Q: My target is a NUDIX domain-containing protein from Alphaproteobacteria, and my binder is a 92-residue minibinder. How does the starting design sit on it?
Target sequence: MGRLSKGITFGVRGLVLDGDRVLLVRHSYVPGWYLPGGAVEPRESAVDAIRRELLEEANLTVTGTPVLAGLFFNREMAARDHIALYHVTDWTLPALPKPNHEIVAVDFFPLAALPEGTTAATRRRLDEHLTGAAPSPTW
Starting binder sequence: EELNFEDDDDDLLDLSEDEQRAIFAAAWREQFGDDDSGPEVFEMMDSEDRRIFFKLYRYALRSGRKNPKALEYYNKLMAVLKARWERRQARQ

The predicted pose of the binder on its target:
Amino acid sequence: MGRLSKGITFGVRGLVLDGDRVLLVRHSYVPGWYLPGGAVEPRESAVDAIRRELLEEANLTVTGTPVLAGLFFNREMAARDHIALYHVTDWTLPALPKPNHEIVAVDFFPLAALPEGTTAATRRRLDEHLTGAAPSPTW
Amino acid sequence: EELNFEDDDDDLLDLSEDEQRAIFAAAWREQFGDDDSGPEVFEMMDSEDRRIFFKLYRYALRSGRKNPKALEYYNKLMAVLKARWERRQARQ
């Protein structure tokens, strides 16, 4: 018996810092620099999703426990659309990945000099981190 | 010529999730030759991929002035989504 799923869309993003630099990614299918992450898959925890996404997008292996920094409502697409931001402090990165069909660039950028095209949502999350402001309820 | 993916004036907030799924499924069949996986692919997209899809779909396929850069990005997104779907099926 087939059943339509009315699932909540649930995504994760990672705040990965190396001193005063932040890890950003550039996708092949949209301009701009984004925090790495993606959709949580069925039967996958949000923490496992951010581990998987960082490995897939950035060749970055999480070695500790990511810390939930905020849960954000994303009104852009649906009433049930949420993004969890994880602060990732313990990781290893043997080498930045080569470009592929999905991710065309990955690098660390100075928080004080983010690259052109850094998305507004990314800038908001970084500003909250830098100032210690309470996270916005929205992404 | 430059697409603005940060524009909050987009009318996408007026579409229900069911309407979004149906539009995506139809677009998927058009792109991949009557492939019925579109609804399942849609369920696995995060909110940002859905937003990007609808902006690209509008400018590439629905606009009276079809934007060739939007079409290039649209084809890349659809290919990325198909590859993600295939990897997931291989893991199932």

A: In the model, the binder's helix 4 and the start of its helix 3 hold the target's loop S28 to P31. Binder Y73 packs across that whole stretch, with I52, K76, L77 and V80 also touching Y29. Binder F5, in the N-terminal loop, covers V30 and P31. Helix 3 also reaches target N74, M77 and D81, and at the far end of helix 4 binder R84 and R91 pair with target E102 and E41. Every gain, loss or neutral result below is a computed estimate, not a laboratory measurement.

Q: Would ordering R51A, in helix 3, give me a better binder than I have now?

A: No, the prediction is an equivalent binder, so R51 stays. R51 packs on target E76 and M77, and the much smaller A51 still touches both. Binder K55 forms a salt bridge with E76 in the variant, which may make up for the lost positive charge.

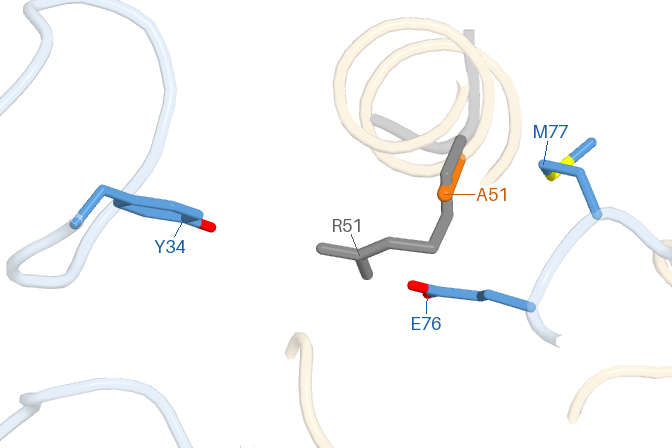
R51A, with the old side chain in gray, the new one in orange and target residues Y34, E76 and M77 in blue. The close-ups each come from a single predicted structure, whose polar contacts are dashed; only those that persist from model to model count as bonds in the text.

Q: For my report, what is the expected effect on binding of L13V, in the loop before helix 1?

A: It is expected to have no real effect, and the current lead is unchanged. L13 packs on target E76, while the shorter V13 only grazes it. The swap trims a greasy contact against a charged residue, which probably contributes little to begin with.

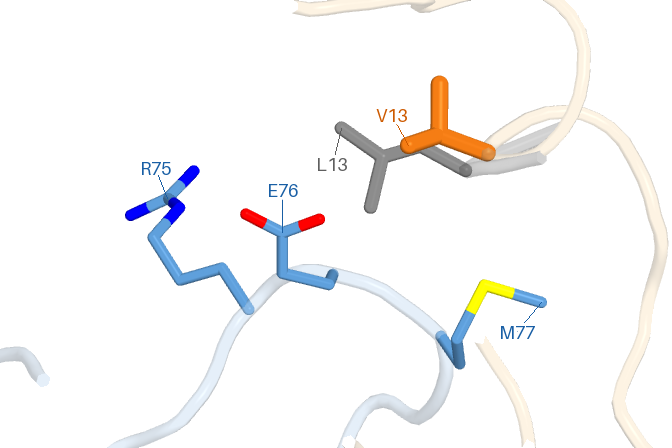
L13V beside target residues R75, E76 and M77.

Q: Would you expect Y73W plus R88K, both in helix 4, to help this binder engage the target?

A: No, the pair is predicted to hinder engagement, so neither swap is kept. Y73 packs on target S28, Y29, V30 and P31, but W73 keeps only Y29 and P31. R88 packs on P42, whereas K88 turns to E41 and forms a salt bridge there. The larger tryptophan may fit this loop less well than tyrosine, but the two swaps come together, so the loss can't be pinned on either.

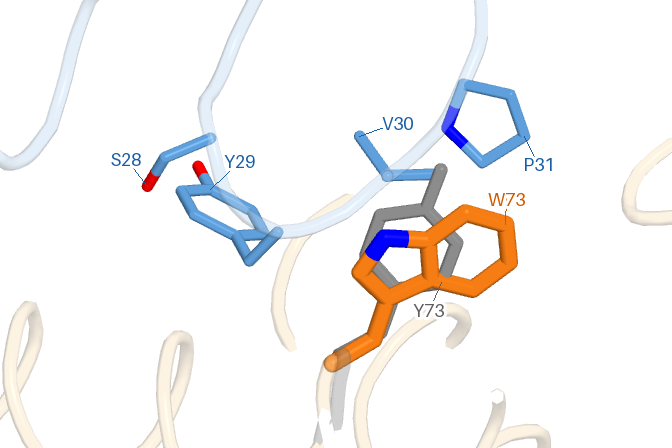
Y73W against target residues S28, Y29, V30 and P31.

Q: In what direction, if any, would L3T plus K76Y move binding? L3 is in the N-terminal loop and K76 in helix 4.

A: Sharply downward, by prediction, and the current lead stays. K76 packs on target S28 and Y29, while L3 has no steady contact to lose. The variant isn't placed reliably on the target at all, so its new contacts can't be read, and this pair alone doesn't show which swap does the damage.

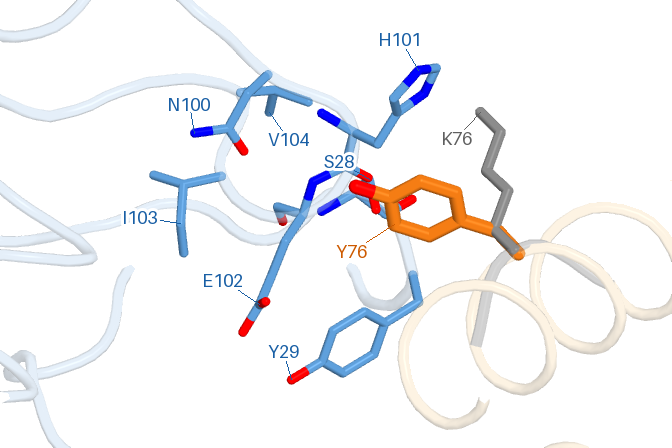
K76Y laid onto the earlier design's pose, near target residues S28, Y29, N100, H101, E102, I103 and V104.

Q: Evaluate the effect of D8A, in the N-terminal loop, on the affinity of the binder for the target.

A: There is no discernible effect on predicted affinity, so D8 stays. D8 sits close to target E76, and both are negatively charged. A8 removes that clash of charges but makes no steady contact of its own, which suggests the repulsion costs little here.

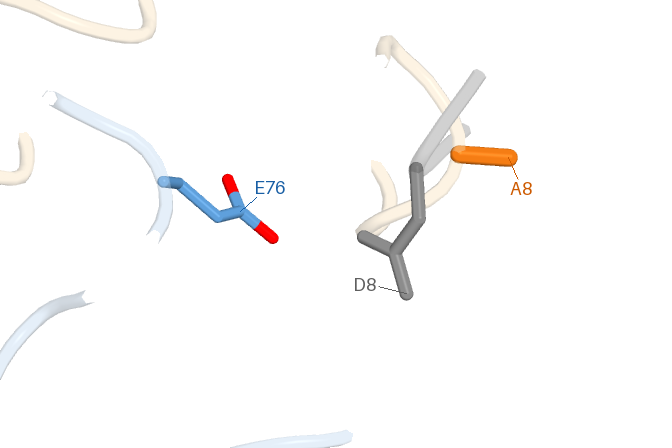
D8A near target residue E76.

Q: Is the effect of Q20S, in helix 1, on affinity positive, negative or null?

A: Null, as far as the model can tell, and Q20 is retained. Q20 packs on target M77 and its side chain hydrogen-bonds to that residue's backbone. The shorter S20 hardly reaches M77, and binder D18 also loses its salt bridge with K6. The contacts alone would suggest a loss, so they don't explain the neutral result.

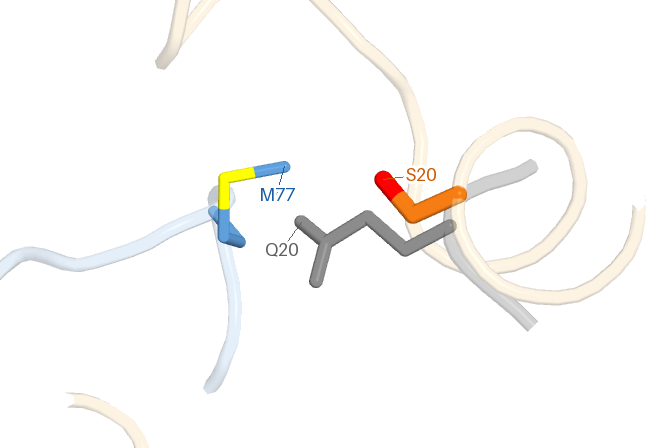
Q20S beside target residue M77.

Q: Would ordering M44V plus V80N give me a better binder? M44 is in helix 2 and V80 in helix 4.

A: No, a much worse one is predicted, and both swaps are dropped. V80 packs on target Y29, H101 and E102. N80 gains hydrogen bonds to S28 and to the backbones of H101 and E102, yet these don't rescue the variant. M44 and V44 both make only slight contact with the target. Putting a polar group where V80 offers a greasy one may be the problem, but the pair doesn't separate the two swaps.

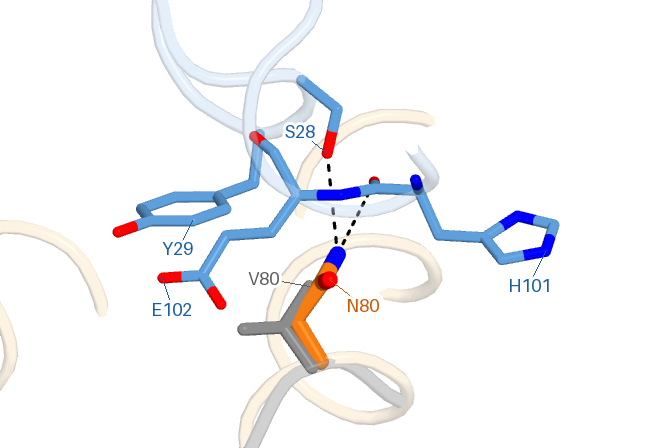
V80N among target residues S28, Y29, H101 and E102.

Q: What is the expected effect of V80I on its own?

A: It is expected to diminish binding, by a large margin, so V80 stays. I80 touches the same three residues as V80, namely Y29, H101 and E102, so the contacts don't explain the drop. One inference is that the site is too snug for even a slightly larger greasy side chain.

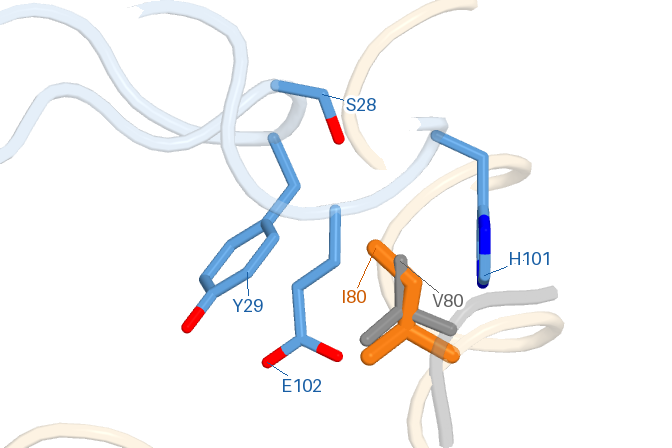
V80I among target residues S28, Y29, H101 and E102.

Q: Would you expect L12I, in the loop before helix 1, to help the binder engage the target?

A: No, predicted engagement seems unaffected, and L12 remains. L12 makes only slight contact with target E76 and M77, while I12 packs more firmly on M77. The two side chains are equally greasy and the same size, so a small change is unsurprising.

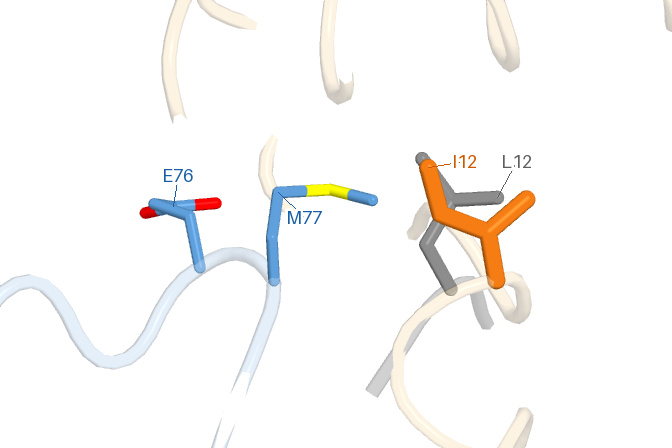
L12I beside target residues E76 and M77.

Q: In what direction, if any, would D18N, in helix 1, move binding?

A: In no clear direction; the prediction stays level, and so does the current lead. D18 forms a salt bridge with target K6, and N18 replaces it with a hydrogen bond. The charge attraction at this spot is probably not worth much.

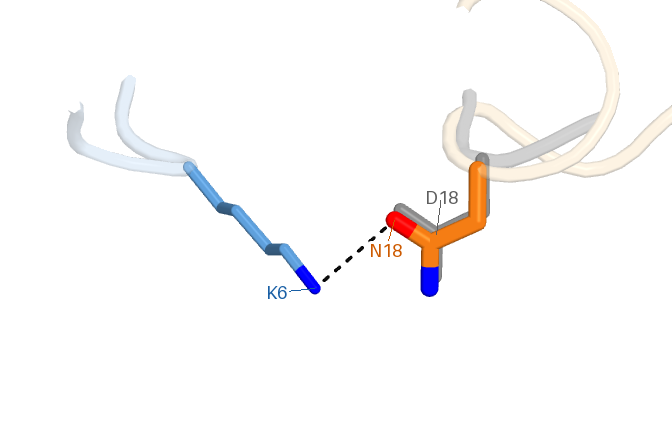
D18N facing target residue K6.

Q: Evaluate the effect of K76Y alone on affinity.

A: Predicted affinity decreases, though less drastically than when L3T comes with it, and K76 is kept. Both K76 and Y76 pack on target S28 and Y29, so the contacts don't account for the loss. The swap does give up a flexible, positively charged side chain for a rigid aromatic one, which may suit this spot less.

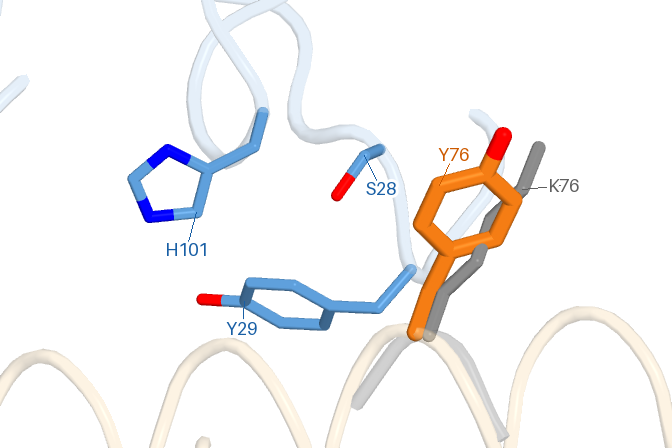
K76Y near target residues S28, Y29 and H101.

Q: Is the effect of S47G, at the start of helix 3, on affinity positive, negative or null?

A: Positive, by prediction, so G47 is carried forward in a new current lead. S47 hydrogen-bonds to target N74 and D81. G47 has no side chain to do that, but its backbone hydrogen-bonds to D81. Binder R88 gains a salt bridge with E41, while D46 loses one with R13 and D49 loses a hydrogen bond to Y29. Perhaps the bare glycine simply lets the backbone sit well against D81.

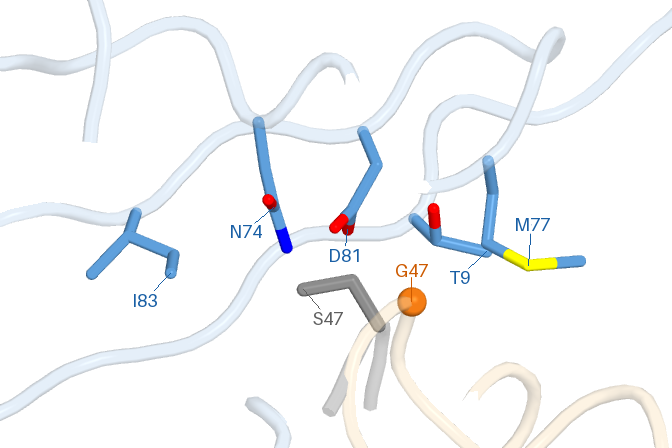
S47G near target residues T9, N74, M77, D81 and I83.

Q: With G47 in place, would ordering F5M plus Q20R give me a better binder than I have now?

A: Yes, a better binder is predicted, and both swaps join G47 in the current lead. M5 packs on target V30 and P31 just as F5 does. Q20 only packs on M77 in the G47 design, whereas R20 packs there and its side chain also hydrogen-bonds to the M77 backbone. Binder E6 gains a hydrogen bond to the backbone of A120. The longer reach of arginine may help, but the swaps aren't tested apart, so they share the credit.

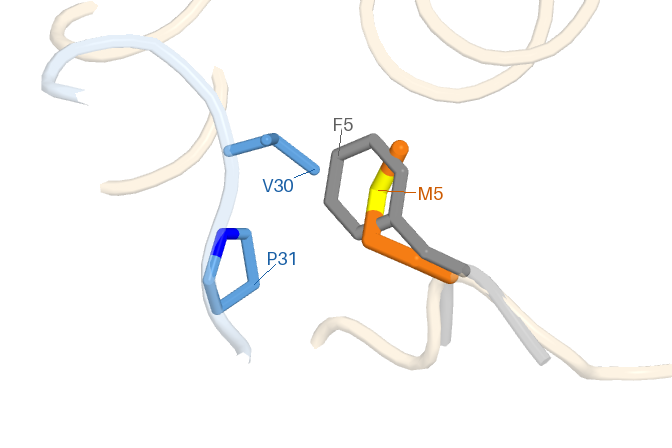
F5M against target residues V30 and P31.

Q: What is the expected effect on this new lead of E6D plus D8P, both in the N-terminal loop?

A: The pair is expected to have no effect, and E6 and D8 stay. E6 packs on target T119 and hydrogen-bonds to the A120 backbone. D6 keeps the charge but is shorter, and makes no steady contact. Neither D8 nor P8 makes one either. The E6 contacts seem to add little, unless D8P happens to offset their loss.

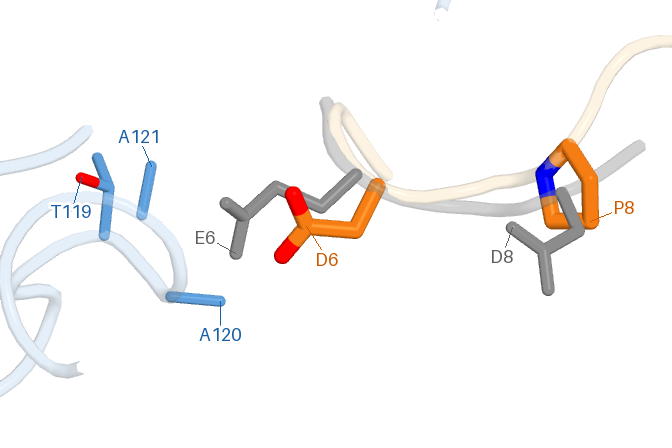
E6D and D8P near target residues T119, A120 and A121.

Q: Would you expect A83R plus R84K, neighbors in helix 4, to help engagement?

A: No, predicted engagement seems unaffected, so neither is adopted. A83 only brushes target H101, while R83 packs on it. R84 hydrogen-bonds to Y29 and forms a salt bridge with E102, and K84 keeps only the salt bridge. The preserved positive charge may be what matters at 84, though a gain at one position could be hiding a loss at the other.

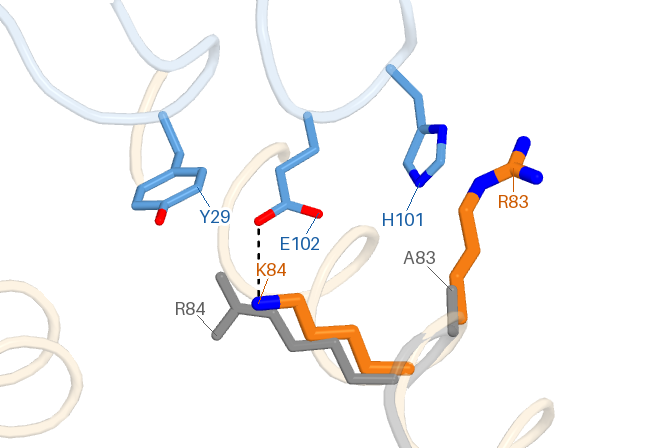
R84K and A83R beside target residues Y29, H101 and E102.

Q: In what direction, if any, would A83R alone move binding?

A: In none that the prediction can resolve, and A83 stays. R83 again packs on target H101 where A83 only brushes it. The extra contact apparently buys little, perhaps because a long side chain at the surface gives up freedom to make it.

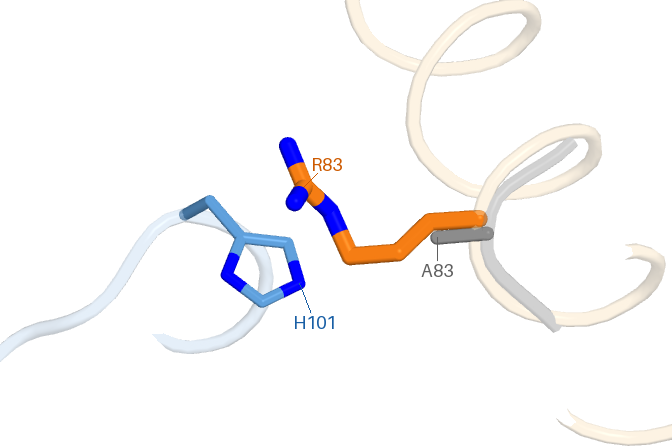
A83R beside target residue H101.

Q: Which design is the overall best, then?

A: It is the one carrying F5M, Q20R and S47G, predicted to be far better than the start, with a confidently modelled interface. Whether it truly binds is unknown.
Final binder sequence: EELNMEDDDDDLLDLSEDERRAIFAAAWREQFGDDDSGPEVFEMMDGEDRRIFFKLYRYALRSGRKNPKALEYYNKLMAVLKARWERRQARQ

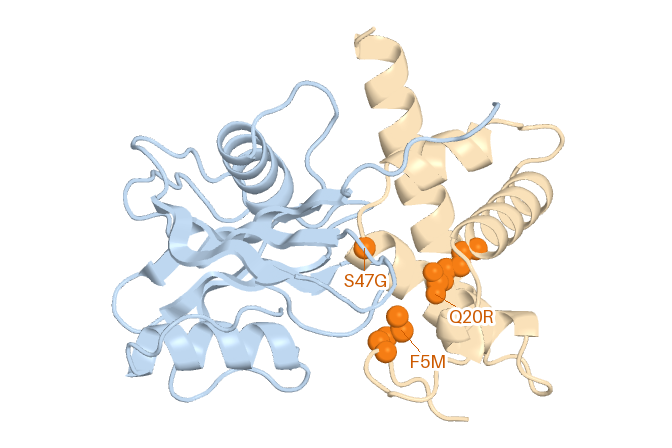
The whole final complex, with the target in pale blue, the binder in pale orange and the side chains that differ from the start as orange spheres.

Q: What does this target want from a binder?

A: The predictions favor a firm grip on the loop from S28 to P31. Keep V80 as valine, since isoleucine alone is strongly unfavorable and asparagine also fails, though alongside M44V. Keep K76 as lysine, because tyrosine there is harmful by itself. Y73 looks well suited as tyrosine, with the caution that tryptophan is tried only together with R88K. A greasy residue at 5 covers V30 and P31, and methionine serves there in the best design.

Around that core, the predictions favor glycine at 47, where the backbone meets D81, and they are comfortable with arginine at 20 against M77, though its share of the gain with F5M is unsettled. Positive side chains at 84 and 91 suit the acidic E102 and E41, and lysine seems able to stand in at 84.

Positions 8, 12, 13, 18, 51 and 83 tolerate the single swaps tried, so they offer little leverage. What to avoid is changing the shape or polarity of side chains packed around Y29, or counting contacts as proof of benefit: V80I keeps all of its contacts and still fares far worse.